Q: What is the target?

A: ClpS, the adapter of the ATP-dependent Clp protease, from an unclassified Phyllobacteriaceae bacterium. The site spans two of its loops, with neighbouring strands and a helix. All structures and binding outcomes here are computed estimates, and none has been measured.

Q: The target sequence is: MSQQTTVTPRTKVKAKVERPKLWKVILLNDDFTPREFVVVVLKTVFRMNQARAYSVMMTAHQKGACVIAVFTKDVADTKAKEATELGKSKGYPLFFTTEPEE

The starting binder, a 72-residue minibinder, is: QEEALSPRERRRRKLRRKLRAEAAKLEVYEFAERQAREKGKSPEEVRHIARKREQVARLLERAARKYREVAQ

This is the structural model for those sequences.
Amino acid sequence: MSQQTTVTPRTKVKAKVERPKLWKVILLNDDFTPREFVVVVLKTVFRMNQARAYSVMMTAHQKGACVIAVFTKDVADTKAKEATELGKSKGYPLFFTTEPEE
Amino acid sequence: QEEALSPRERRRRKLRRKLRAEAAKLEVYEFAERQAREKGKSPEEVRHIARKREQVARLLERAARKYREVAQ
């Protein structure tokens, strides 16, 4: 005997549902930014813990790039710019970019 | 309507994003190269950054050329 309550279909109507497209934030490898600084940026801007930030940094180092997060467009662009500017403030060519998901 | 972008317009927008990304990447490398010189980094370090900057500059030129070919 099922105890689940099934939601009754709504009278449908038009469904102009617009969902914001999600955007990937991508960390690109460079040979100049110290690894510990990359980890700090990932922890502070993207709120990663130490283990995750280290893993992401190593993936970018080994594969050239790593998709590190997905957000709505405005948030993704803002965070990528913030992280890139942190590296720039120290003279590093640290670069985060965004691309649409899918 | 506005949602119905042609394949040409979708390609044009994709190239524009790539163009802007390469331009932004070039700026960070140009700044890093300048900082390396000001901080007295070795000539080998400065040359290494410069080679990467030149690589990005070439990618930017390629992207700009492709964008012009599909724009219009």

Binder R17 rests against target W23 and P100, and binder Q35 against target G91, both from the first helix. How would R17E+Q35D fare?

A: Likely far worse than the starting design, with no reliable pose. Two acids replace longer side chains and may suit these uncharged contacts poorly, though either could be responsible.

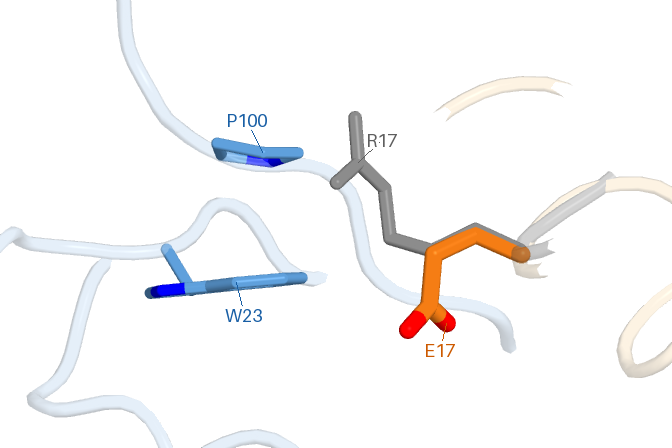
R17E on the earlier pose beside target W23 and P100, with the old side chain gray, the new one orange and target residues blue. Only one of the repeated predictions is pictured each time, with dashes for its possible hydrogen bonds; the description keeps to bonds found in a majority of the models.

Q: Binder F31 touches target K88 and G91, and Q35 shares G91. Good or bad for binding: F31L+Q35M?

A: Predicted to be very bad, with no dependable placement. Losing the ring or the polar amide could matter, but the pair cannot be separated.

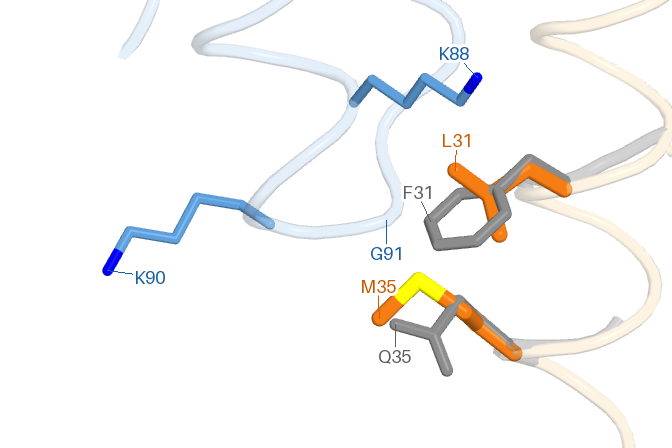
F31L+Q35M on the earlier pose, near target K88, K90 and G91.

Q: Binder Y29 lies against target F32 and P93, while binder K39 hydrogen-bonds to the backbone of target K90. What is your best estimate for Y29I+K39E?

A: It weakens binding sharply, by this estimate, and the pose is uncertain. Isoleucine lacks tyrosine's reach and flat face, and glutamate cannot donate that hydrogen bond.

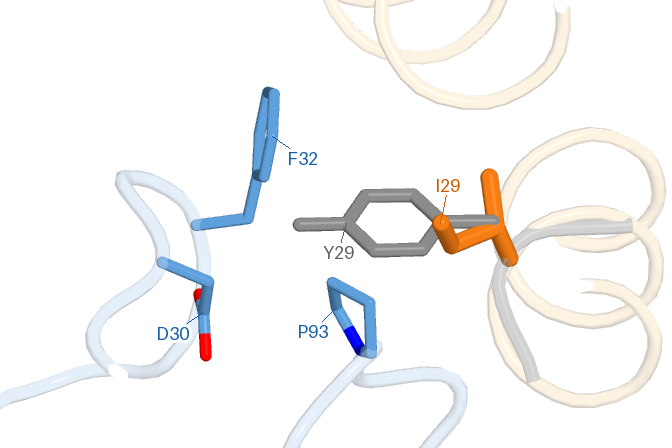
Y29I on the earlier pose, near target D30, F32 and P93.

Q: Would F31G+R62D help or hurt? Binder F31 meets target K88 and G91; R62, in the second helix, has no steady target contact.

A: Hurt badly, in the prediction, leaving no trustworthy pose. Glycine may loosen the first helix, and the charge reversal could disturb the binder's own fold.

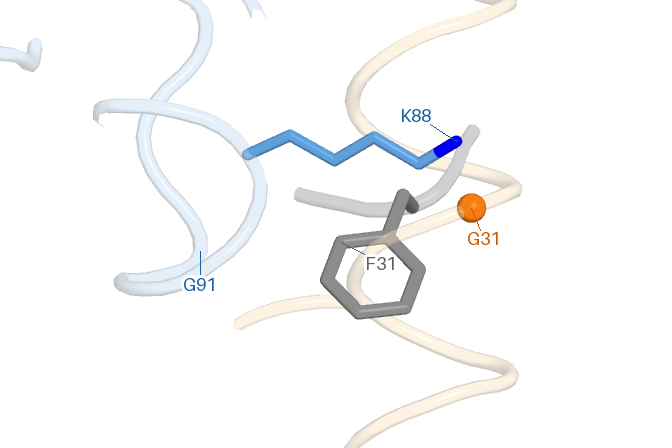
F31G beside target K88 and G91.

Q: Binder Y29 and H48 meet target F32 from different helices, and Y29 also touches P93. How would Y29K+H48L fare?

A: Likely far worse, without a convincing pose. Both rings beside target F32 disappear together, which may strip away its packing.

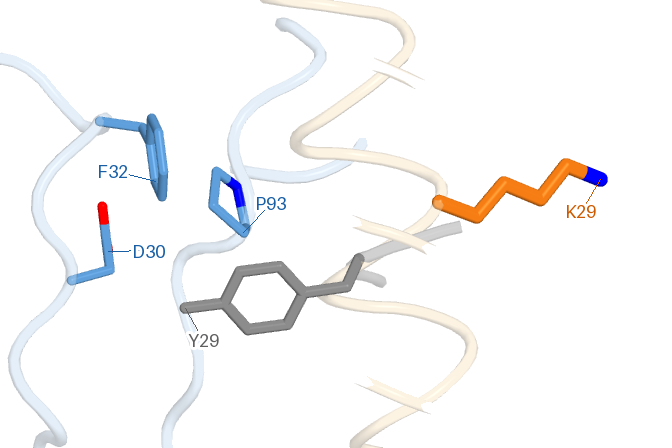
Y29K on the earlier pose, near target D30, F32 and P93.

Q: Binder E3 is in a loop with no steady target contact, while F31 touches target K88 and G91. Good or bad: E3W+F31Y?

A: Very bad, as modelled, with no clear placement. The added hydroxyl might crowd the target, but the tryptophan's effect is unknown.

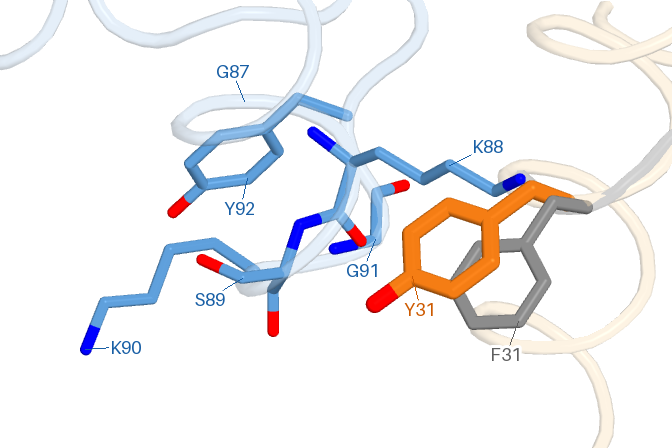
F31Y on the earlier pose, beside target G87 through Y92.

Q: Binder A32 sits on target P93, and E22 has no lasting contact. Does E22R+A32L strengthen, weaken or preserve binding?

A: It greatly weakens it, by this estimate, and no pose is secure. Branched leucine may fit awkwardly against the loop, or the charge reversal may unsettle the helix.

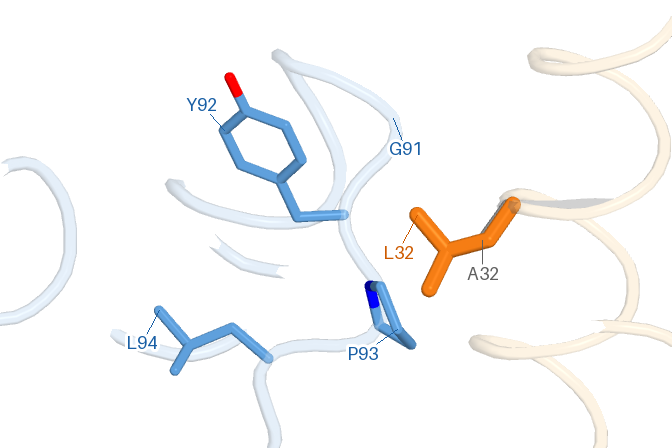
A32L on the earlier pose, near target G91, Y92, P93 and L94.

Q: Binder K25 lies along target L28 and F95, and A32 against P93. Would K25Y+A32E help or hurt?

A: It is predicted to hurt a great deal, with no reliable pose. Glutamate brings charge to a nonpolar contact, and tyrosine may be too rigid to follow lysine's path.

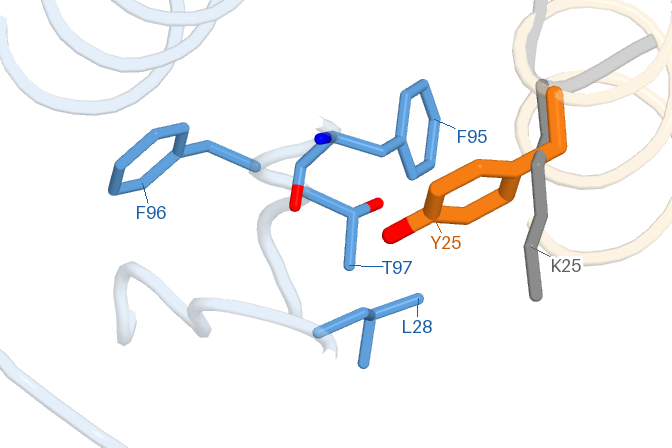
K25Y on the earlier pose, near target L28, F95, F96 and T97.

Q: Binder R13 makes no steady contact, and A32 touches only target P93. How would R13A+A32F fare?

A: Likely far better, so it becomes the working design. The new binder F32 reaches target F32, G91 and P93, while A13 stays out of contact. Binder V28 gains target F95, and binder F31 and Q35 lose G91. A flat ring plausibly bridges the two target loops in a way leucine and glutamate cannot, although R13A may contribute.

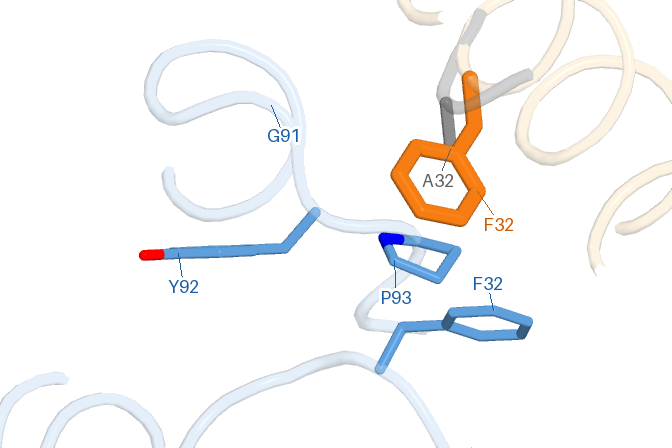
A32F among target F32, G91, Y92 and P93.

Q: In this working design, binder H48 touches target F32, and E3 has no steady contact. Good or bad: E3D+H48F?

A: Predicted to be very bad. F48 still meets target F32 and D3 remains free, but binder V28 loses target F95. With target D31 nearby, position 48 may prefer a polar side chain, which would fit the H48L variant too.

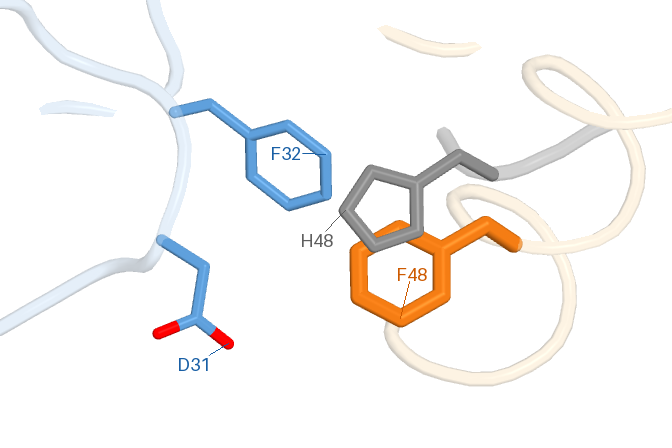
H48F beside target D31 and F32.

Q: Binder A21 only grazes target F95 and T97, while Y29 rests on target F32 and P93. What is your estimate for A21S+Y29I?

A: It weakens binding greatly, by this estimate, and the pose becomes unreliable. Every replacement of Y29 so far fares poorly, suggesting its ring matters, though each comes with another mutation.

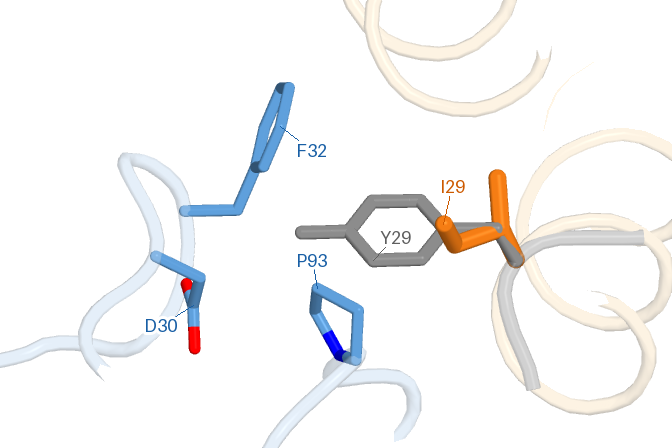
Y29I on the earlier pose, beside target D30, F32 and P93.

Q: Binder K25 touches target L28 and F95, and H48 touches target F32. Would K25R+H48R help or hurt?

A: Help, according to the prediction, and both mutations join the working design. The arginines keep those contacts, although a salt bridge between binder K52 and target D31 drops out. Arginine can lie along nonpolar surfaces with its charged tip exposed, and at 48 it may complement target D31. Neither mutation can take sole credit.

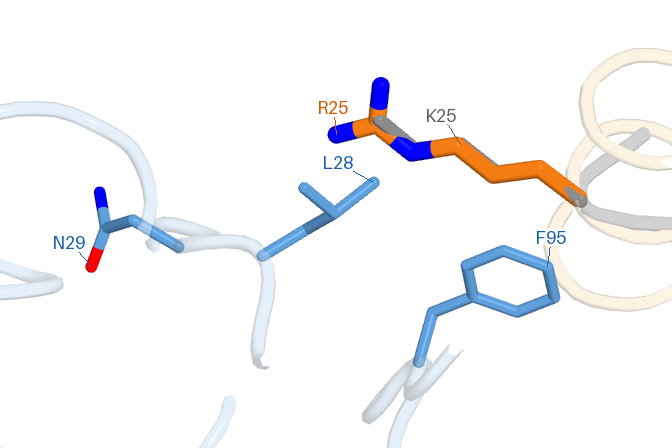
K25R near target L28, N29 and F95.

Q: Binder A24 sits against target F95, and F31 now touches only K88. How would A24Y+F31K fare against the working design?

A: Likely far worse. Y24 reaches target T84, P93 and F95, but K31 puts positive charge beside target K88, and the pose shifts. Binder R17 leaves target W23 and P100, forms a salt bridge with E99 and approaches the like-charged target K24. Binder R25 loses target L28. Bulk at 24, repulsion at 31, or both may displace the helix.

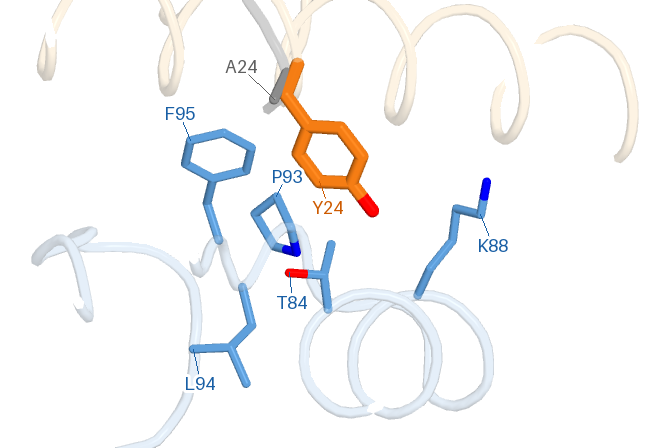
A24Y near target T84, K88, P93, L94 and F95, with the old binder laid onto the new pose.

Q: Binder L19 has no steady target contact, and F31 leans on target K88. Good or bad: L19V+F31A?

A: Good, as computed, and both are carried forward. V19 stays out of contact, and A31 still touches target K88. Binder F32 gains target Y92, and binder Q35 hydrogen-bonds to the backbone of target K88. Alanine may let the helix settle closer than larger residues do, while supporting it better than glycine. However, the glycine, leucine and tyrosine variants lack binder F32, and L19V could play a part.

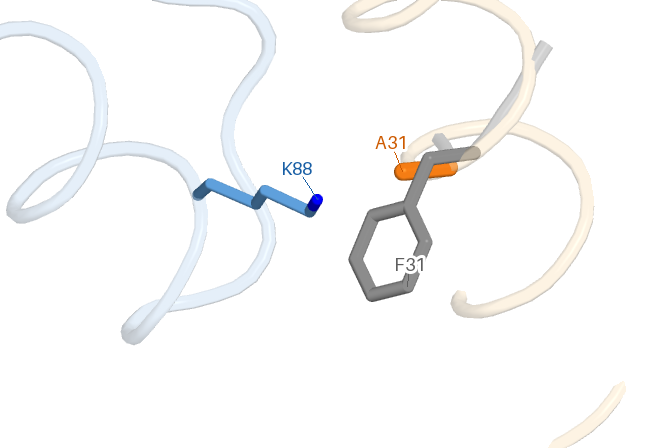
F31A beside target K88.

Q: Neither binder Q1, at the N-terminus, nor V70, late in the second helix, holds a target contact. Does Q1D+V70A strengthen, weaken or preserve binding?

A: Preserves it, by this estimate, so the working design stays. Neither new residue engages the target, which probably explains the tolerance.

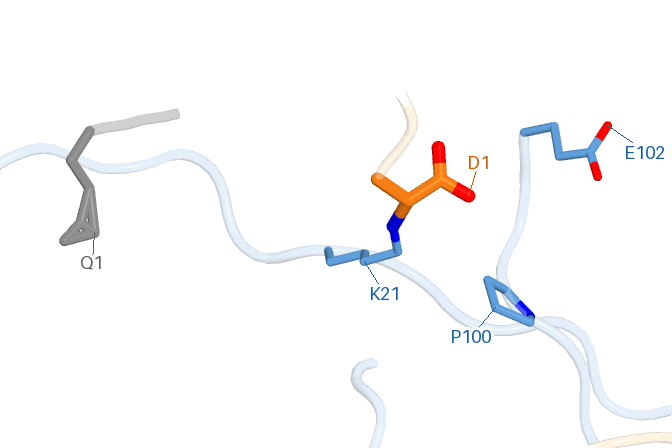
Q1D with target K21, P100 and E102, the old binder laid onto the new pose.

Q: Binder Q1 is out of contact, while Q35 hydrogen-bonds to the backbone of target K88. Would Q1D+Q35G help or hurt?

A: Neither, really, in the prediction, and the working design stays. D1 makes no steady contact, G35 loses the hydrogen bond, and binder A31 loses target K88. That edge of the interface appears dispensable here.

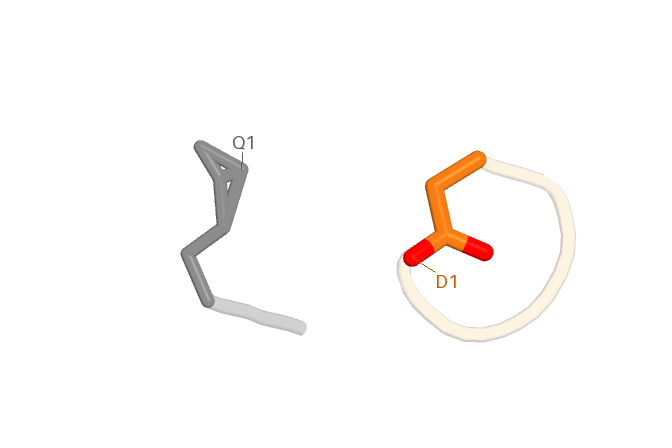
Q1D with the old binder laid onto the new pose and no target residue close enough to draw.

Q: Which design comes out best overall?

A: The one carrying R13A+L19V+K25R+F31A+A32F+H48R, predicted to bind far better than the start, with a confidently modelled interface. Its sequence is: QEEALSPRERRRAKLRRKVRAEAARLEVYEAFERQAREKGKSPEEVRRIARKREQVARLLERAARKYREVAQ

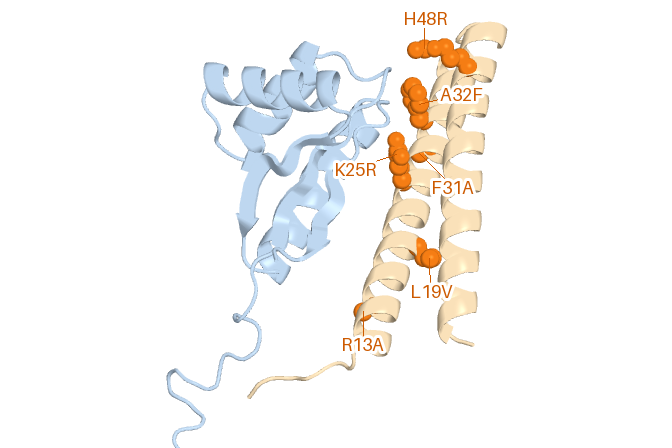
The final complex, with the target pale blue, the binder pale orange and side chains that differ from the start as orange spheres.

Q: What does this target want from a binder?

A: The predictions favor close packing around target F32, P93 and F95. Aromatic rings at binder 29 and 32 both meet target F32 and P93, and the ring at 32 extends to G91 and Y92. Compact, nonpolar A24 and V28 cover target F95, while long, flexible R25 spans L28 and F95. Binder R17 rests on target W23 and P100.

From the second helix, binder R48, I49 and K52 surround target F32. In the final model, R48 also hydrogen-bonds to the backbone of target D31, and K52 forms a salt bridge with that residue. Binder 31 seems best as alanine, while the hydrogen bond from Q35 looks optional.

The predictions discourage losing the ring at binder 29, leucine or glutamate at 32, purely hydrophobic residues at 48, bulk at 24 and positive charge facing target K88. Because the mutations come in pairs, each single-position preference remains an inference.